Client: This site on phosphoribosyl-AMP cyclohydrolase from Burkholderia lata mixes basic and acidic side chains with exposed backbone and aromatic rings. How can a 70-residue minibinder cover such a surface while replacing the hydrogen bonds it makes with water?

The target sequence is: MNTETNALPAWLDKVRWDDNGLVPVIAQEASTNDVLMFAWMNREALAKTIETQRAVYYSRSRKRLWFKGEESGHVQHVHEVRLDCDEDVVLLKVEQVSGIACHTGRHSCFFQKFEGTVDNGDWVAVEPVLKDPEHIYK

The starting binder is: GNMSAAEKERLIEKAMELKRDFEELKEDGTVDKHEFMHEIMDLIEVADYFPDDDELKELLYAVREAIKNN

Here is the predicted structure of the unmutated complex.
């Protein structure tokens, strides 16, 4: 538990934080290795993630911690936290409560697949909507 | 289950904060819409547990539509 002075642990210095004090984060489903989403952390977010064993990100727009799913209970329980070989990307192995990580009602935010050629291609949705955000109350 | 008046007010406050933050940041061109969509859907999912509160749902979806379409 950090004190009110916010003295953060030294192991955080292993991470190669960018010029804005952030690191990119990949969230991966522990049971399947499906990539669920991409987000960012600052030092406090990473420390809070370890402390709580739930995914805590940093909102670049709002400049504050983002506790994924805290209101609905659809949190991401963290099984592992890994650092890539250049120490500038974090990988979270998580259990996504509900199985739906994307605001579109899909399992993954990476649901659009490029199909075709460089001259004649398009992005095609290849993941189903599991819970339709437009019909939650119909 | 009915949502308490205090919980309803808290959700409304969070939704209005999201809307206000989005409008300010969109004007400056610094908004990450994706993050806002995640946060508003988290609130909407709470409202799923209280299906009889049509006014709460209408407010939350109005915020979602404002973010989604702008």

Consultant: It has to match the chemistry patch by patch. All structures and binding outcomes here are computed estimates, and none has been measured.

Client: The first trial makes the binder swaps D42H and K57I. What happens?

Consultant: D42, in helix 2, lies against target G69 and E71 and hydrogen-bonds to the target's S72 side chain and E71–S72 backbone. K57, in helix 3, rests on target Y137. The pair is predicted to bind far worse, with no reliable placement of the binder. Histidine may fit poorly where a small carboxylate holds the loop, though K57I could contribute.

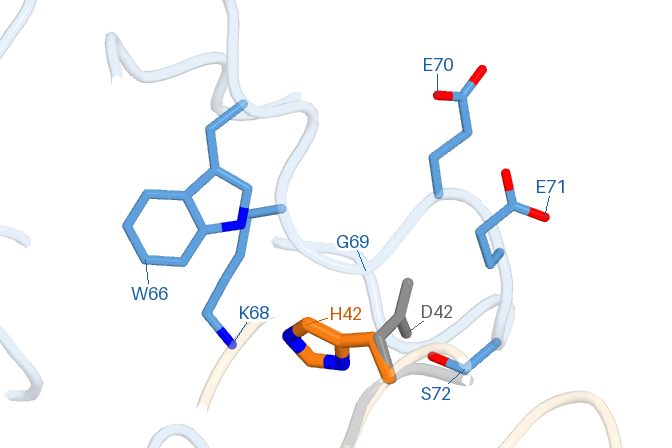
D42H is shown with the old side chain in gray, the new in orange, and target W66 and K68 through S72 in blue. In every panel, a dashed line is a polar contact in that particular model; only those that persist from model to model count as bonds in the text.

Client: What about V31S with Y61S?

Consultant: V31, in the binder's loop, grazes target S61. Y61, in helix 3, covers target P133, I136 and Y137 and hydrogen-bonds to that proline's backbone. Predicted binding is about unchanged, so the start stays. S31 has no lasting contact, while the new serine at 61 touches target Y137 and bonds to its backbone, perhaps offsetting the missing ring.

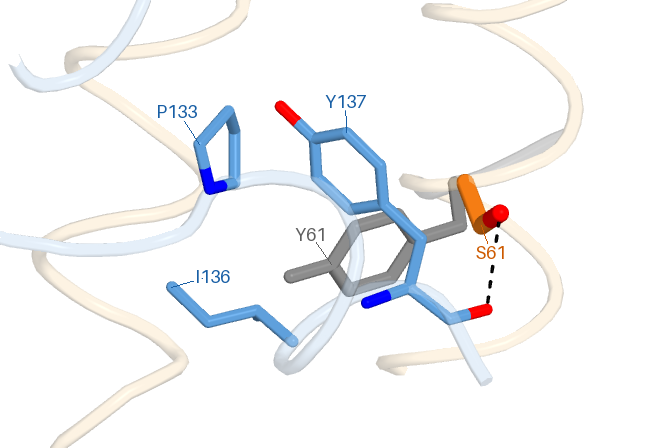
Y61S is shown beside target P133, I136 and Y137.

Client: And I44M with E45H, in helix 2?

Consultant: I44 skims target I136 and Y137, while E45 touches and hydrogen-bonds to target H74. The calculation has no real preference, and neither swap is kept. M44 settles against target I136, and H45 meets target H74 without the hydrogen bond, so small gains and losses may cancel.

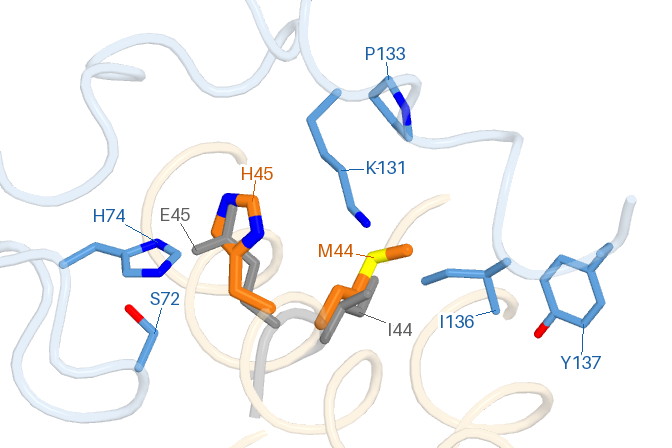
E45H and I44M appear with target S72, H74, K131, P133, I136 and Y137.

Client: How do L11H and E17Q fare in helix 1?

Consultant: L11 only brushes target E71, and E17 forms salt bridges with target R62 and R64. This design is predicted to bind more weakly. H11 hydrogen-bonds to target E71, but Q17 hardly reaches the arginines. Removing a negative charge beside them is a plausible cause, though the trial does not isolate it.

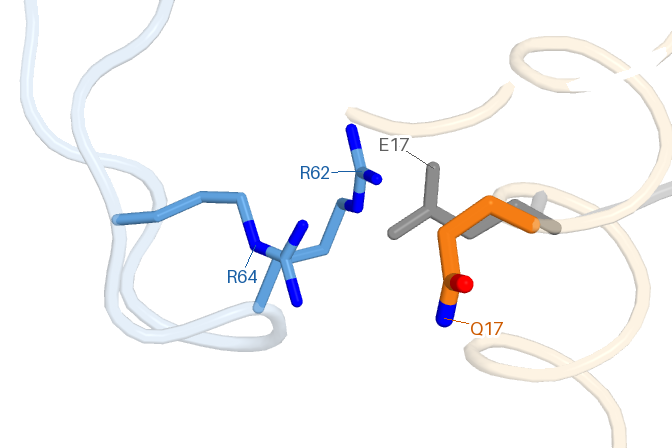
E17Q is shown with target R62 and R64.

Client: What does Y61I do alone?

Consultant: It removes the tyrosine lying across target P133, I136 and Y137, and the calculation disfavors it. I61 still touches the latter two but makes no backbone hydrogen bond. Since serine makes one and appears tolerated, polar contact may matter more here than bulk.

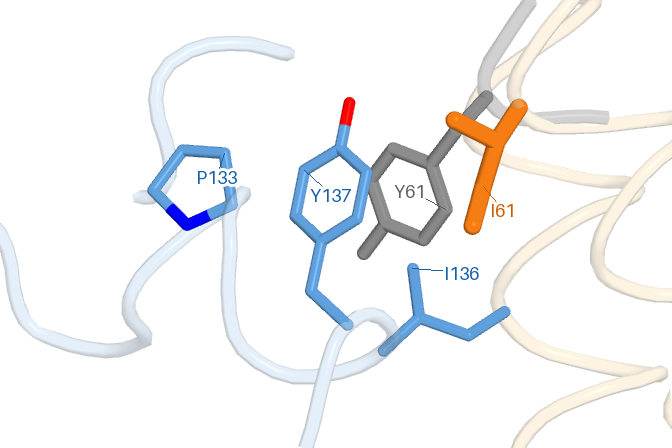
Y61I appears beside target P133, I136 and Y137.

Client: What comes of L25A with K57L?

Consultant: L25, in helix 1, rests on target S61, and K57 on target Y137. The pair is predicted to bind better and becomes the best design so far. A25 keeps its contact, while L57 just grazes target I136. Binder E35 and F36 gain contacts with target S61, hinting at closer seating, but neither swap can take the credit alone.

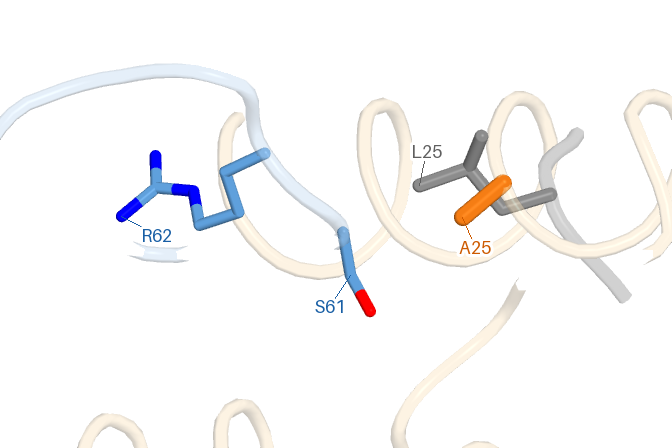
L25A is shown with target S61 and R62.

Client: On that design, what about F36N, H38V and D42H?

Consultant: All are in helix 2. F36 lies against target S61 and R62, H38 against target W66, C102 and H103, and D42 bonds to the target's E70–S72 loop. The result is a large predicted loss, without a dependable bound structure. D42H is common to both severe losses, which casts suspicion on it without proving the case.

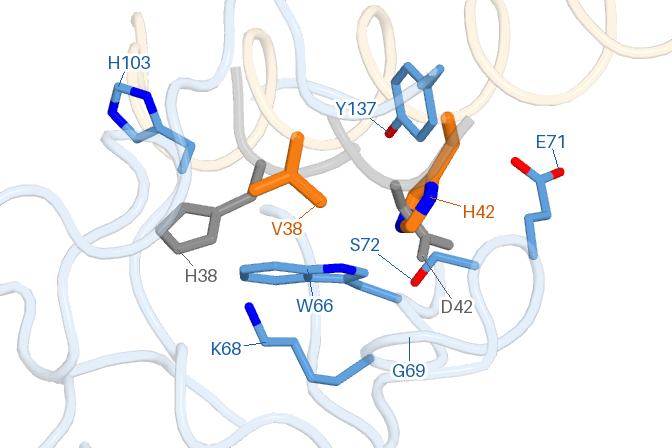
D42H and H38V appear with target W66, K68, G69, E71, S72, H103 and Y137.

Client: And R10K with D21T, in helix 1?

Consultant: R10 forms a salt bridge with target E71, and D21 with target R62 and R64. By the model, the variant is less likely to bind. K10 finds no stable partner, and T21 offers only a hydrogen bond to target R62. Lysine's shorter reach and threonine's lack of charge could each be responsible.

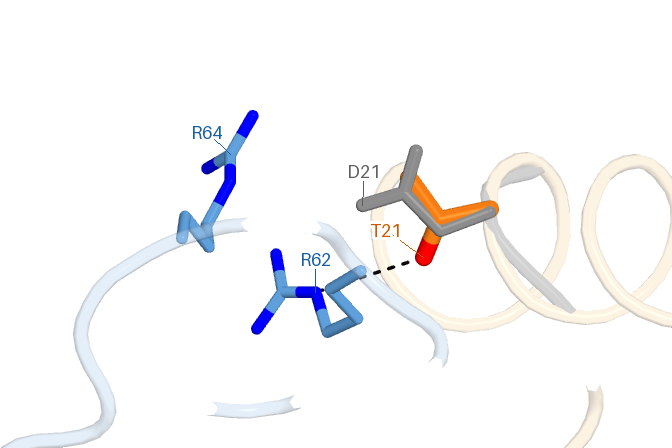
D21T is shown beside target R62 and R64.

Client: What does E35I do?

Consultant: E35, early in helix 2, hydrogen-bonds to target S59 and S61 and to the target's R60–S61 backbone. The swap is slightly disfavored by the calculation. I35 sits against target S59 and W66, and that nonpolar contact may repay part of the lost hydrogen bonding.

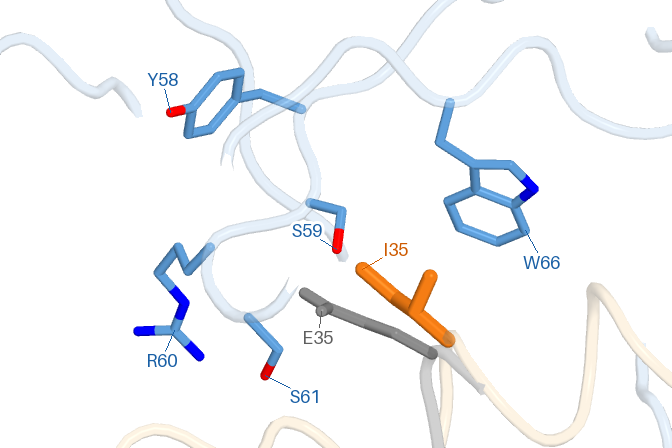
E35I appears among target Y58, S59, R60, S61 and W66.

Client: How about E45W with D48R, farther along that helix?

Consultant: E45 bonds to target H74, and D48 pairs with target K131. Together the swaps are predicted to bind more tightly, and both are carried forward. W45 spreads across target S72, H74, G105, K131 and P133, while R48 hydrogen-bonds to the backbone of target D132. The broad ring probably covers surface that glutamate leaves open, although either swap may contribute.

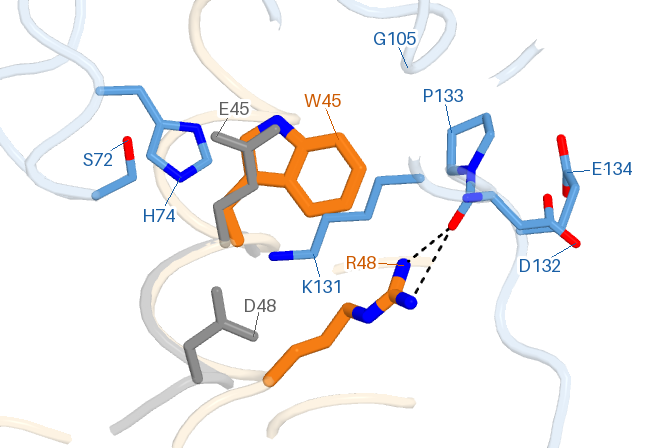
E45W and D48R are shown with target S72, H74, G105 and K131 through E134.

Client: And E39Q?

Consultant: E39, midway along helix 2, leans on target W66 and forms a salt bridge with target R62. There is a slight predicted gain, making this the best design so far. Q39 keeps the ring contact and hydrogen-bonds to the same arginine. A neutral amide may cost less to strip of water beside tryptophan.

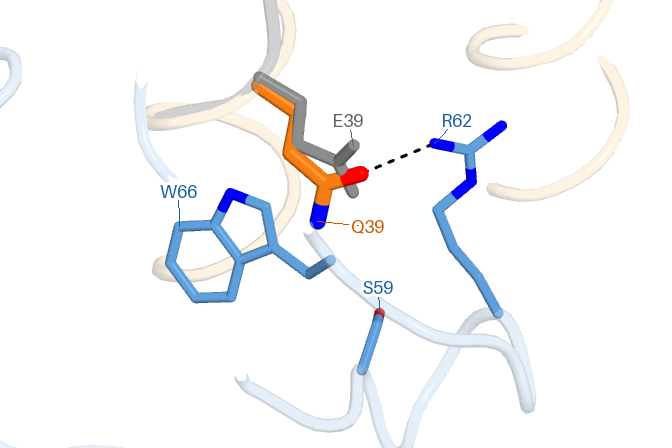
E39Q appears with target S59, R62 and W66.

Client: What follows from H34F, H38Q and Y49E?

Consultant: In helix 2, H34 touches target C109, H38 touches target M37, W66, C102 and H103, and Y49 has no persistent partner. The calculation favors the set, and all three stay. F34 nestles against target M37, W66, H103 and C109. Q38 hydrogen-bonds to the backbone of target A101 and H103, and E49 pairs with target K131. Nonpolar burial, backbone recognition and charge pairing could all help, but their shares are unknown.

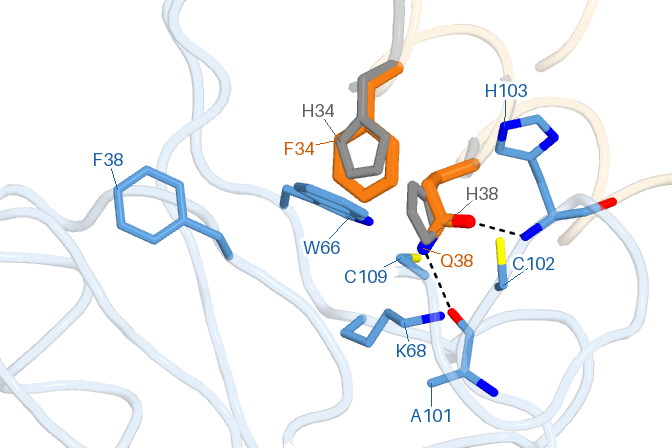
H38Q and H34F are shown with target F38, W66, K68, A101, C102, H103 and C109.

Client: What about E17D, W45F and D54E?

Consultant: E17 now pairs with target R64, W45 covers the patch around target H74, and D54, in helix 3, makes no regular contact. Predicted binding holds about level, and the swaps are dropped. D17 only skims target R62, E54 stays unengaged, and F45 retains target H74 and K131. A smaller aromatic ring may suffice, and the E17 salt bridge seems dispensable in this setting.

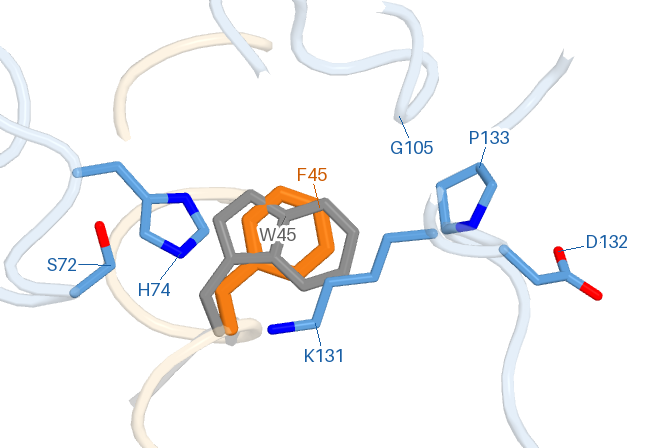
W45F appears with target S72, H74, G105, K131, D132 and P133.

Client: And V31A with M37L on the binder?

Consultant: V31 brushes target S61, and binder M37 rests on target H103. The model finds binding about equally likely, so nothing is carried forward. A31 and L37 reproduce those contacts, suggesting that similar nonpolar side chains serve as well.

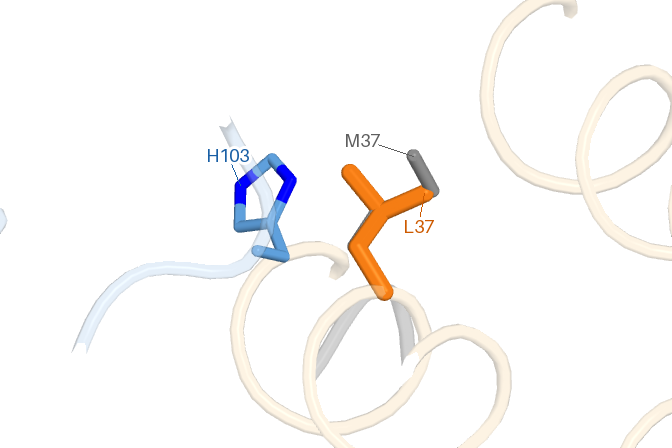
Binder M37L is shown beside target H103.

Client: How do Q38Y, V46N and Y61Q fare?

Consultant: Q38 bonds to the backbone of target A101 and H103. V46, in helix 2, touches target E71 and S72. Y61 bonds to the backbone of target P133 and lies on target E134 and H135. This combination is predicted to bind worse. Y38 touches more of the target but loses the backbone bonds. N46 hydrogen-bonds to target E71, which loses its salt bridge with binder K14, and Q61 bonds to target P133 and E134. The new contacts may not repay those displaced, though no single swap can be blamed.

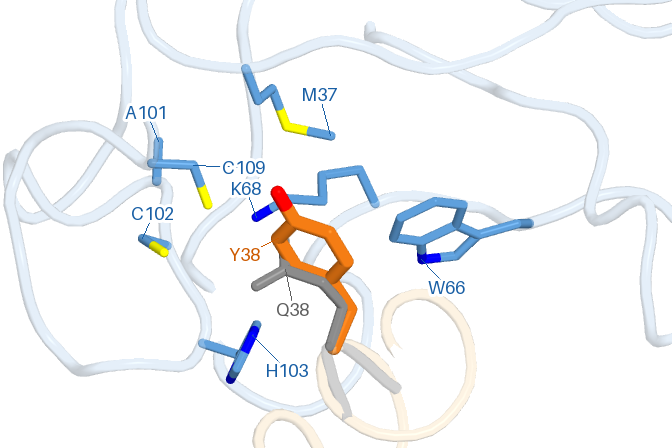
Q38Y appears among target M37, W66, K68, A101, C102, H103 and C109.

Client: What about V46A alone?

Consultant: It trims the valine lying against target E71 and S72. The prediction is essentially unchanged, and valine stays. A46 still reaches target E71, so the extra bulk apparently adds little.

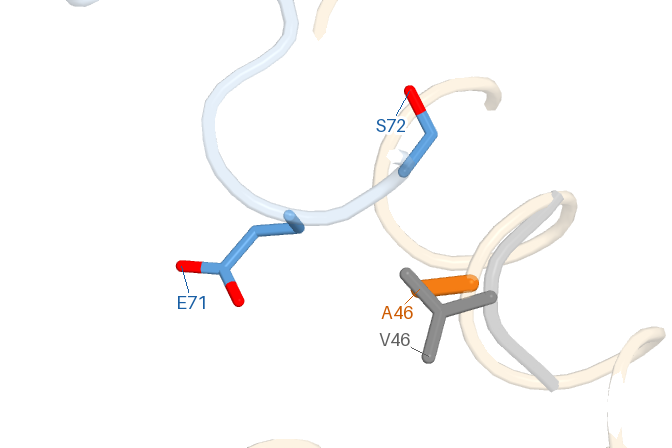
V46A is shown with target E71 and S72.

Client: And L18I?

Consultant: L18, in helix 1, lies along target R62. The calculation neither favors nor disfavors the swap, so leucine remains. I18 makes only glancing contact there, while binder E35 gains a salt bridge with target R60. Either the leucine contact is minor or such shifts compensate.

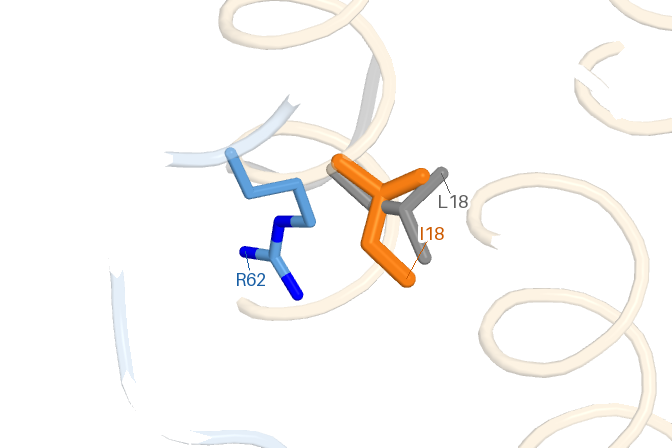
L18I appears beside target R62.

Client: Which design is best overall?

Consultant: The one carrying L25A, H34F, H38Q, E39Q, E45W, D48R, Y49E and K57L, which is predicted to bind far better than the start.

Its sequence is: GNMSAAEKERLIEKAMELKRDFEEAKEDGTVDKFEFMQQIMDLIWVAREFPDDDELLELLYAVREAIKNN

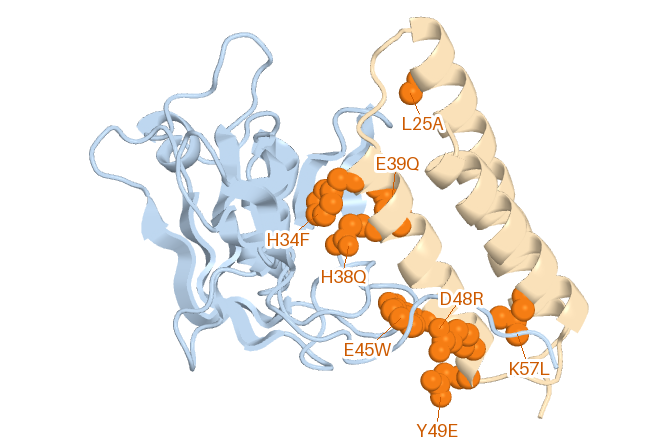
The whole final complex shows the target in pale blue and the binder in pale orange, with side chains changed from the start as orange spheres.

Client: So what does this target want from a binder?

Consultant: The predictions favor an interface built mainly on helix 2, with polar residues between aromatic ones. Binder D42 bonds to the target's E71–S72 loop, Q38 to the backbone of target A101 and H103, and E35 to target S59 through S61. Neutral Q39 is slightly preferred beside target W66. Flanking these, the favored designs place phenylalanine at binder position 34 and tryptophan or phenylalanine at 45.

Around the edge, they favor complementary charges: binder R10 and K14 toward target E71, D21 toward target R62 and R64, and E49 toward target K131. Binder positions 18, 31, 37 and 46 tolerate modest nonpolar swaps.

The predictions argue most strongly against designs with histidine at 42, and also against neutralizing the helix 1 acids that face the arginines or placing isoleucine at 61 or, mildly, at 35. Many of these preferences come from grouped swaps, so they support the combinations more firmly than any single residue.